# A nanobody interface on fungal LAMTOR5

The target was late endosomal/lysosomal adaptor and MAPK and MTOR activator 5 (LAMTOR5) from a fungus of the order Pezizales. The sequence used may represent one domain of the protein.

Target sequence: MDPSAITRFLDGVMASPSVSGAILINAQDGLCLGATGKAREDDAPQLLVASRKACDQDGVGCVQIRGGKVSLQLGEKVLVGVFKDV

The binder was a nanobody (VHH) of 121 residues, which began as: QVQLVESGGGLVQAGGSLRLSCAASGYDFTILTAGWFRQAPGKEREGVAAMLVEYDFTLYADSVKGRFTISRDKGKNTVYLQMDSLKPEDTATYYCAADVRDPGGRESQHWGQGTQVTVSS

This is the structural model for those sequences.
Amino acid sequence: MDPSAITRFLDGVMASPSVSGAILINAQDGLCLGATGKAREDDAPQLLVASRKACDQDGVGCVQIRGGKVSLQLGEKVLVGVFKDV
Amino acid sequence: QVQLVESGGGLVQAGGSLRLSCAASGYDFTILTAGWFRQAPGKEREGVAAMLVEYDFTLYADSVKGRFTISRDKGKNTVYLQMDSLKPEDTATYYCAADVRDPGGRESQHWGQGTQVTVSS
Repeated sequence: MDPSAITRFLDGVMASPSVSGAILINAQDGLCLGATGKAREDDAPQLLVASRKACDQDGVGCVQIRGGKVSLQLGEKVLVGVFKDV
Repeated sequence: QVQLVESGGGLVQAGGSLRLSCAASGYDFTILTAGWFRQAPGKEREGVAAMLVEYDFTLYADSVKGRFTISRDKGKNTVYLQMDSLKPEDTATYYCAADVRDPGGRESQHWGQGTQVTVSS
């Protein structure tokens, strides 16, 4: 995936009032493919590890990092984390 | 030069369904991402649904999860938004957007003109 397309995908995720950050992670090697807002590239390892226990059979989960909630959606090839302000 | 054209909007009663289509046309291109956005009068445009084509991955705004489904027909270069259990709050102009790559490897983002969805109570 080209960096421009990833950036535009994440910007689309950020176009929601409740979203304060988004991160896309390669689920196979844990490499951060992109991060915006309050998400940091170095959040990727922790989120991937957490997703293995926090996500259900449909790949959906929620975790807390740095005092905030992150909604997770784990696919076969990628993991998306969505940071939300409450 | 890729063009996106939305269709399928209209007036529907609350609880009803609509299927929006986004037809992508042009010469020899690959869709990398696709998404649906909406904007109601007096409000900021918001993301509704998105797709990463290479990864077969879809994501939805919380307000539409379980009611809307984004999908794609590879053979027609068409992206769909199935909208079920519609609410008056879903009333907006709906736009599709896509990132595409040409055979030379250049990427470009394209937007459709928008299609109106009005949900009456």

Numbering runs sequentially along each chain and follows no antibody scheme. The site on the target combined a helix bearing Ala5, Arg8, Phe9, Gly12, Val13 and Ala15 with strands bearing Leu24, Leu33, Gln73, Val78, Val80, Val82 and Lys84. The nanobody's CDR2 loop reached across both, CDR1 and CDR3 met the start of the helix, and framework residues added further contacts. All structures and binding outcomes described here were computed, and none was measured.

## Round 1: F57Y

The first edit added a hydroxyl to Phe57 in CDR2, whose ring lay against the target's Gln73, Gly75, Val78 and Val80. Under F57Y, interaction with the target was predicted to be strongly disfavoured, and the starting design remained the running best. No reliable complex emerged, so new contacts could not be read. The hydroxyl may have been too polar or too bulky for a place beside two valines.

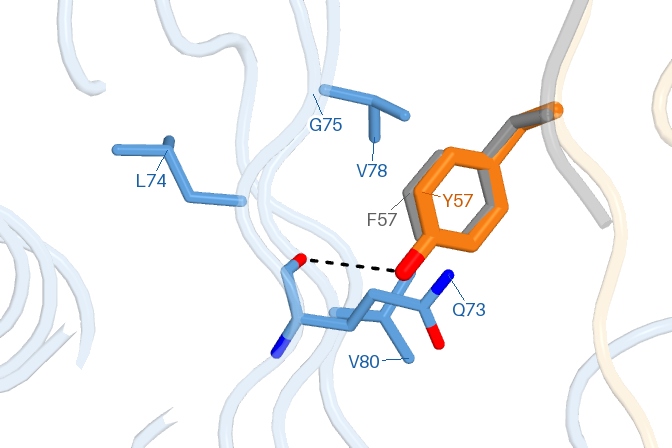
F57Y, with the old side chain in gray, the new one in orange, and target residues Gln73, Leu74, Gly75, Val78 and Val80 in blue. Only one of the repeated predictions is pictured each time, with dashes for its possible hydrogen bonds; some don't hold up in repeat predictions, and the text doesn't count them.

## Round 2: L52T/Y55I

Two CDR2 residues changed together: Leu52, which touched the target's Met1, Phe9 and Leu24, and Tyr55, which touched its Met1, Lys77 and Val78. When the binder carried L52T/Y55I, its predicted affinity fell steeply, and the pair was discarded. Its placement on the target became uncertain. Both edits removed hydrophobic surface, but their effects could not be separated.

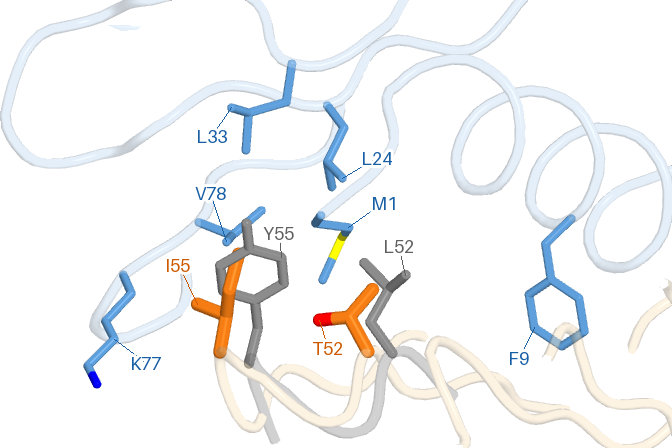
L52T/Y55I with target residues Met1, Phe9, Leu24, Leu33, Lys77 and Val78.

## Round 3: Y55T

The binder's Tyr55, resting on target Met1, Lys77 and Val78, was next changed alone. Introducing Y55T greatly decreased predicted affinity, so tyrosine stayed. The variant had no dependable binding geometry. A short, branched threonine probably could not span the surface that the ring had covered.

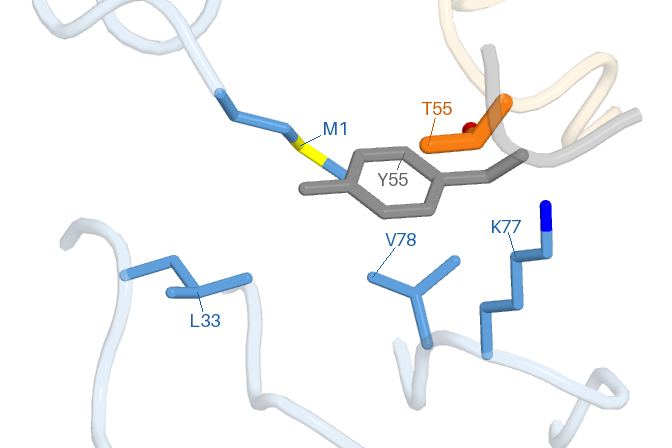
Y55T with target residues Met1, Leu33, Lys77 and Val78.

## Round 4: T58S

This edit removed a methyl group from the binder's Thr58, whose backbone formed a hydrogen bond with target Gln73. The variant was predicted to bind about as strongly as the running best and was not adopted. Serine kept the bond, as was reasonable for a contact made through the main chain.

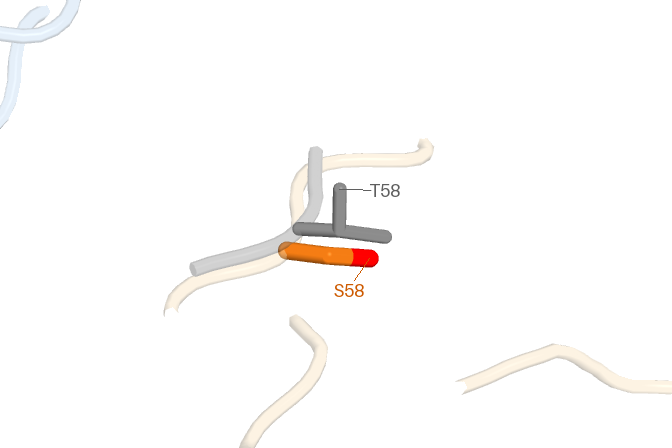
T58S, with no target residue near enough to be drawn.

## Round 5: F57M

Methionine replaced the binder's Phe57 against target Gln73, Gly75, Val78 and Val80. For predicted binding, F57M was essentially neutral, and phenylalanine was retained. Methionine reached all of these except Gly75. Set beside the tyrosine result, this suggested that the position needed nonpolar character more than an aromatic ring.

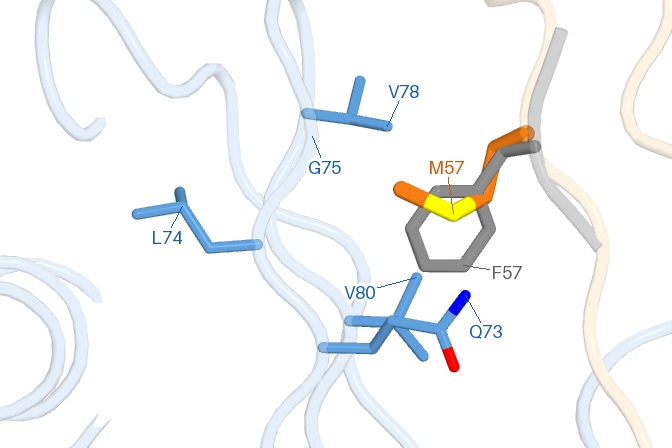
F57M with target residues Gln73, Leu74, Gly75, Val78 and Val80.

## Round 6: L52F

The binder's Leu52, lodged among target Met1, Phe9 and Leu24, was enlarged to phenylalanine. Under L52F, the modelled interaction was heavily disfavoured, and the edit was dropped. No convincing bound arrangement was found. Since the side chain remained hydrophobic, the likelier difficulty was fitting a rigid ring into a space suited to leucine.

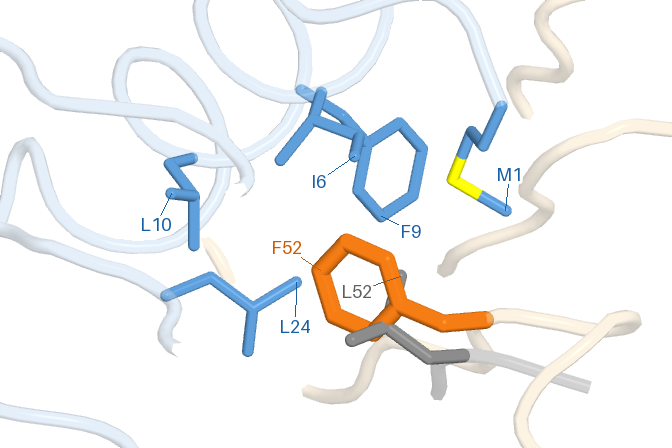
L52F with target residues Met1, Ile6, Phe9, Leu10 and Leu24.

## Round 7: T33N/T58V

These edits changed Thr33 in CDR1, which touched target Met1 and Ala5, and Thr58 in CDR2, the backbone partner of target Gln73. With both in the binder, predicted affinity held roughly steady, and the running best stood. Asn33 hydrogen-bonded to the backbone of target Ala5 and touched target Phe9, while Val58 preserved the bond to Gln73. The binder's Leu32, however, lost contact with Ala5. Gains and losses may have cancelled.

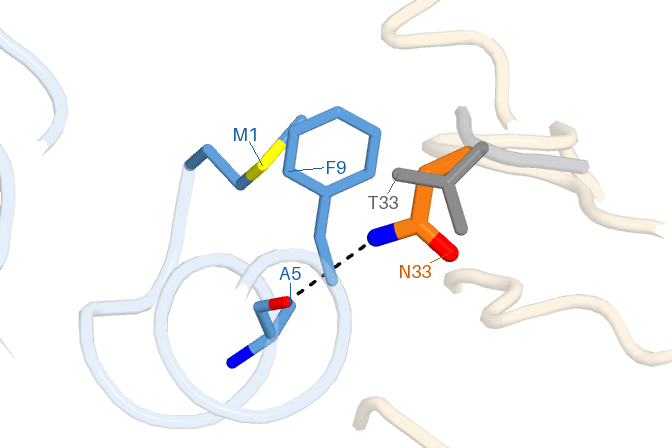
T33N with target residues Met1, Ala5 and Phe9.

## Round 8: D99G/Q109Y

Both edits fell in CDR3. Asp99 had touched target Ala5 and Arg8, forming a salt bridge with the latter, and Gln109 had leaned on the same arginine. Introducing D99G/Q109Y increased predicted affinity, and the variant became the running best.

Gly99 made no persistent target contact, while Tyr109 lay against Arg8. Elsewhere, the binder's Glu107 also lost its salbridge to Arg8, and its Phe57 gained contact with target Phe9. An aromatic face can pair well with arginine, whereas exposed salt bridges often contribute little because water competes for the charges. That could explain the gain, although this round alone could credit neither edit.

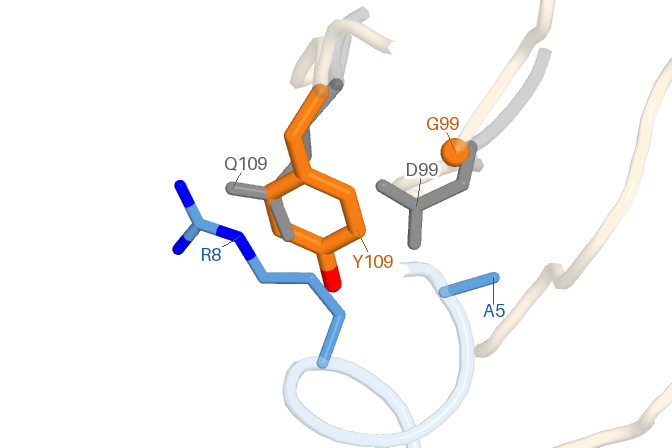
D99G/Q109Y with target residues Ala5 and Arg8.

## Round 9: Y55N

Asparagine replaced the binder's Tyr55, which now touched target Leu33, Lys77 and Val78. The variant was predicted to bind far less strongly than the running best and was set aside. It could not be placed reliably on the target. Like threonine, a small polar amide seemed a poor cover for leucine, valine and the hydrocarbon stem of lysine.

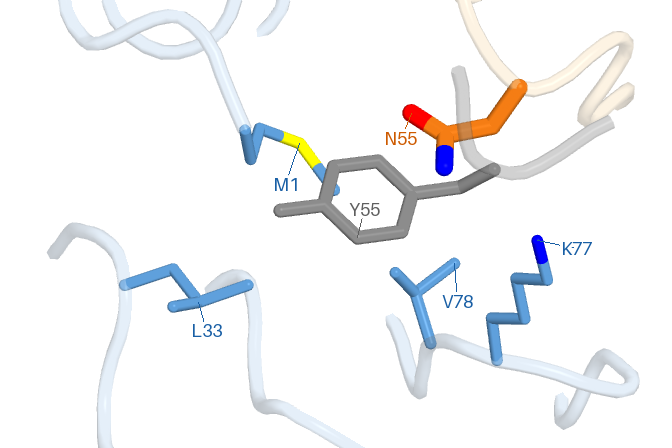
Y55N with target residues Met1, Leu33, Lys77 and Val78.

## Round 10: T58V

The binder's Thr58, still bonded through its backbone to target Gln73, became valine, this time without an edit at position 33. For predicted binding, T58V was beneficial, and it was carried forward. The contacts were unchanged and did not explain the gain. Valine's preference for an extended backbone may have helped steady this stretch of CDR2.

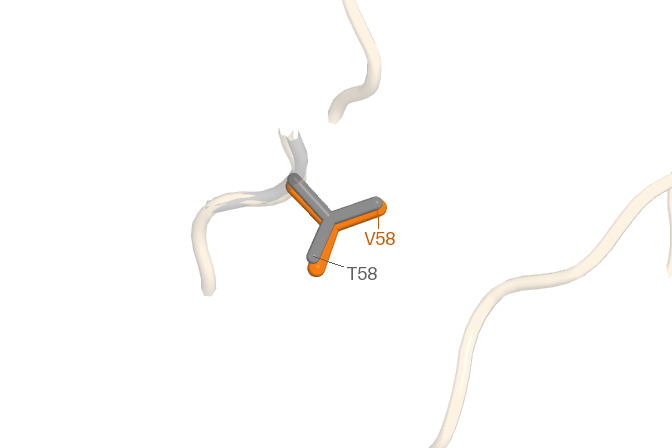
T58V, with no target residue close enough to appear.

## Round 11: L59F

Leu59 in CDR2, which touched target Phe9, Val13 and Gln73, was enlarged to phenylalanine. Under L59F, the modelled interaction was favoured, and the edit joined the running best. The ring kept Phe9 and Val13, gave up Gln73, and reached target Ser16 and Val82. The binder's Glu54 also gained a backbone hydrogen bond to target Lys77. The larger side chain probably filled spare room between helix and strand, room that position 52 had apparently lacked.

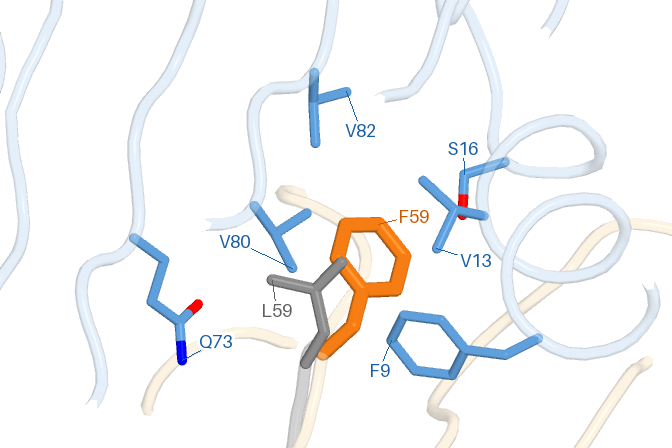
L59F with target residues Phe9, Val13, Ser16, Gln73, Val80 and Val82.

## Round 12: Y109Q

The binder's Tyr109, lying against target Arg8, reverted to glutamine while Gly99 remained. When the binder carried Y109Q, its predicted affinity fell, so tyrosine was kept. Glutamine still touched Arg8, and the binder's Glu107 recovered its salt bridge there, but its Glu54 lost the bond to target Lys77. This reversal isolated a contribution from tyrosine, plausibly that of its ring against the arginine.

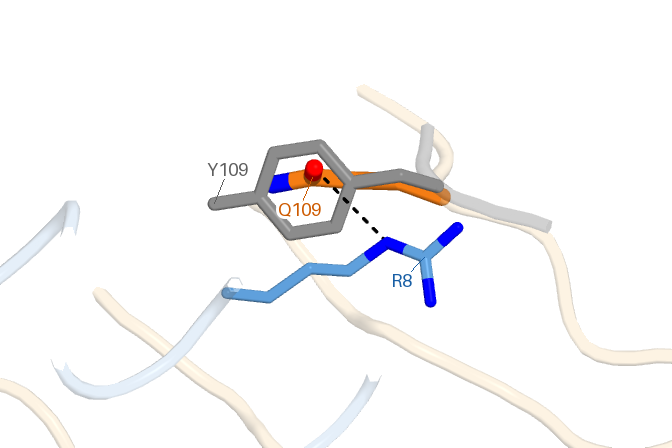
Y109Q with target residue Arg8.

## Round 13: T33V/Y109T

The binder's Thr33, touching target Ala5, became valine, and its Tyr109, touching target Arg8, became threonine. Introducing the pair decreased predicted affinity, and neither edit was kept. Val33 contacted target Ala5, Arg8 and Phe9, Thr109 touched and hydrogen-bonded to Arg8, and the binder's Leu52 reached Ala5. The bond from binder Glu54 to target Lys77 disappeared. The added contacts may have failed to repay the loss of the ring, though valine could have carried its own cost.

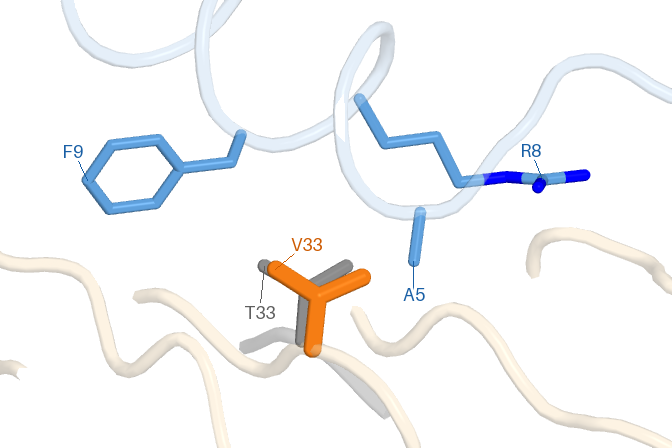
T33V with target residues Ala5, Arg8 and Phe9.

## Round 14: Y55F

This edit removed only the hydroxyl from the binder's Tyr55, beside target Leu33, Lys77 and Val78. The variant was predicted to bind about as strongly as the running best, which stayed in place. Phe55 held Lys77 and Val78 but not Leu33, and the binder's Glu54 lost its bond to Lys77. Given the results with threonine and asparagine, the ring appeared to matter much more than the hydroxyl.

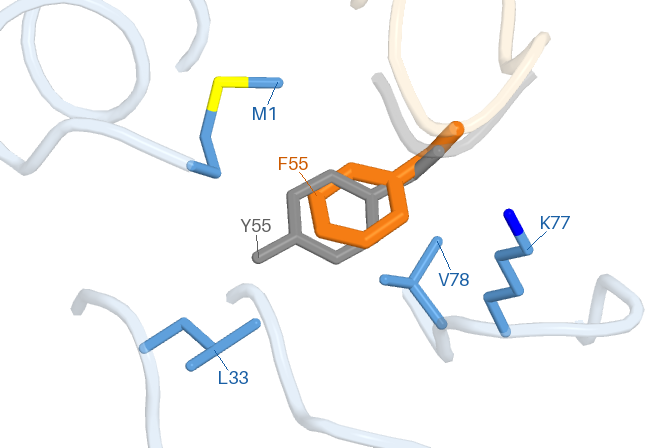
Y55F with target residues Met1, Leu33, Lys77 and Val78.

## Round 15: A50W/Y55M

In CDR2, tryptophan replaced Ala50, which touched target Phe9, and methionine replaced Tyr55, which touched target Leu33, Lys77 and Val78. For predicted binding, the pair was severely detrimental and was rejected. Trp50 met target Phe9 and Gly12, while Met55 kept only Lys77 and Val78. The binder's Phe59 lost target Ser16, and its Glu107 lost a hydrogen bond to the backbone of target Ala5. Tryptophan may have crowded the helix, but losing the ring at position 55 could also have contributed.

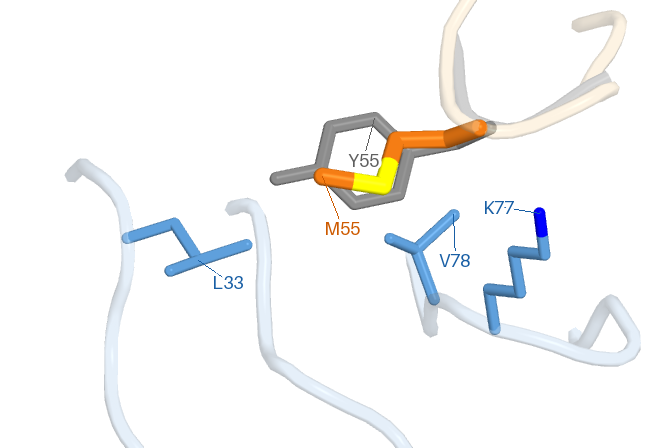
Y55M with target residues Leu33, Lys77 and Val78.

## Round 16: F57H/F59L

Two binder rings were replaced: Phe57, against target Phe9, Gln73, Val78 and Val80, and Phe59, against target Phe9, Val13, Ser16 and Val82. Under F57H/F59L, interaction was predicted to be strongly disfavoured, and both phenylalanines stayed. No trustworthy complex was obtained. Because the round 10 design had docked with Leu59 and differed only at position 57, histidine was the likely cause, perhaps by bringing polar atoms onto a hydrophobic patch.

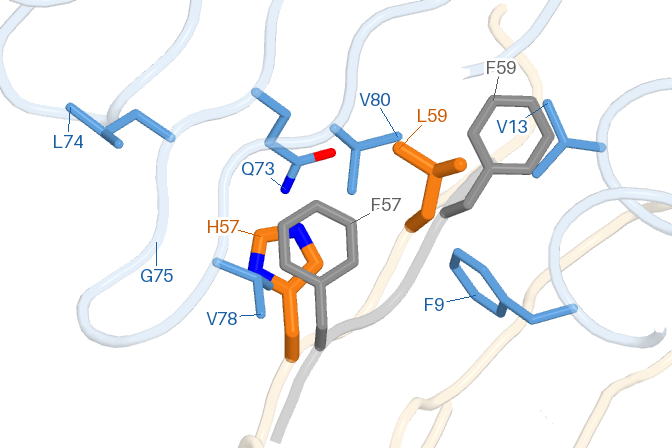
F57H/F59L with target residues including Phe9, Val13, Gln73, Val78 and Val80.

## Round 17: A50K

The binder's Ala50, beside target Phe9, was changed alone to lysine. With A50K in the binder, predicted affinity dropped sharply, and alanine was retained. Lys50 touched target Phe9 and Gly12. The binder's Phe59 exchanged target Ser16 for Val80, and its Glu54 lost the bond to target Lys77. A long, charged side chain probably fitted poorly in this close, nonpolar space.

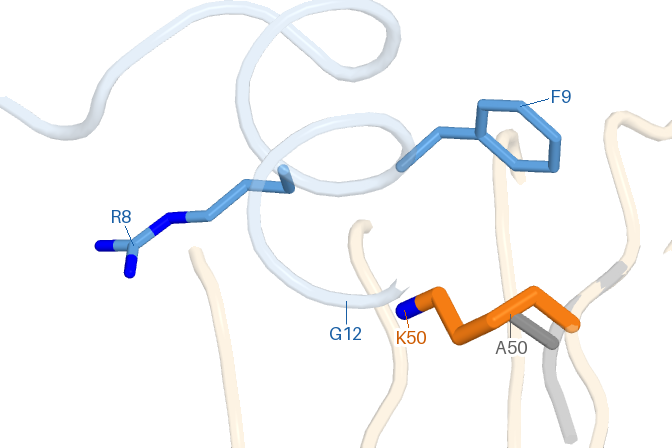
A50K with target residues Arg8, Phe9 and Gly12.

## Round 18: S108K

Lysine replaced Ser108 in CDR3, which had no lasting contact with the target. Introducing S108K left predicted affinity about unchanged, and the edit was not taken up. The lysine only grazed target Asp2, probably too loosely for their opposite charges to matter.

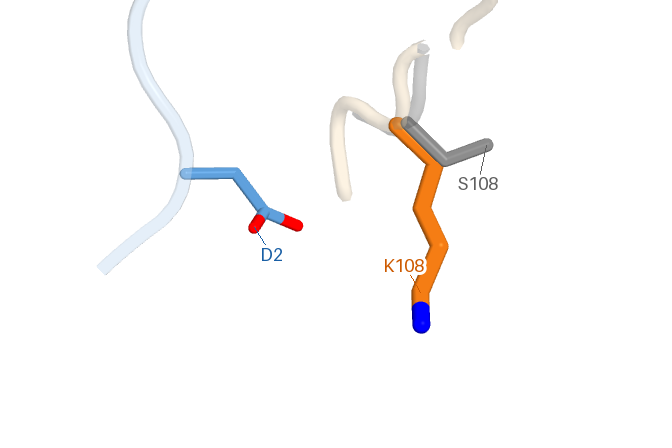
S108K with target residue Asp2.

## The resulting design: T58V/L59F/D99G/Q109Y

The best design overall was the one reached in round 11. Its interface was modelled with confidence, and its predicted binding was far better than that of the starting nanobody.

Final sequence: QVQLVESGGGLVQAGGSLRLSCAASGYDFTILTAGWFRQAPGKEREGVAAMLVEYDFVFYADSVKGRFTISRDKGKNTVYLQMDSLKPEDTATYYCAAGVRDPGGRESYHWGQGTQVTVSS

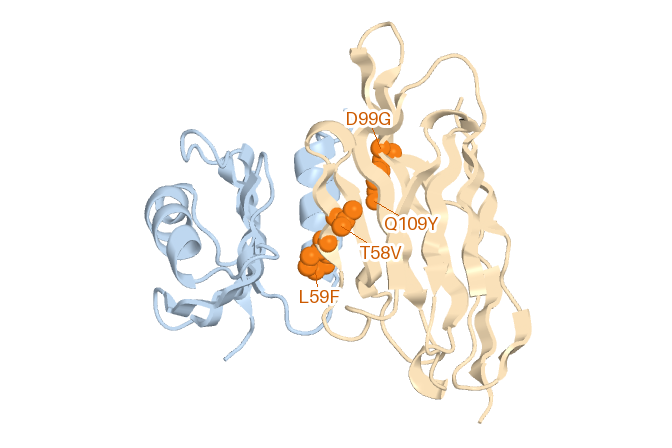
The whole final complex, with the target in pale blue, the binder in pale orange, and side chains that differ from the start as orange spheres.

## What the target wanted from a binder

The predictions favoured a closely fitted, hydrophobic CDR2 over target Phe9 and the neighbouring strands. On the binder, this meant a small alanine at 50, leucine at 52, an aromatic ring at 55, nonpolar phenylalanine or methionine at 57, and phenylalanine at 59. Valine was preferred at 58, where the backbone bonded to target Gln73.

In CDR3, the predictions favoured tyrosine at 109 against target Arg8, alongside a glycine at 99 that was never tested alone. The framework supplied a backbone hydrogen bond from Gly47 to target Ala15 and a salt bridge from Asp62 to target Lys84, both present at start and finish but never probed.

The predictions argued against a long, charged residue at binder position 50, a phenyl ring at 52, small polar residues at 55, polar rings at 57, and loss of the ring at 109. They favoured a match of shape and polarity at each position, and an extra contact or salt bridge was no assurance of improvement.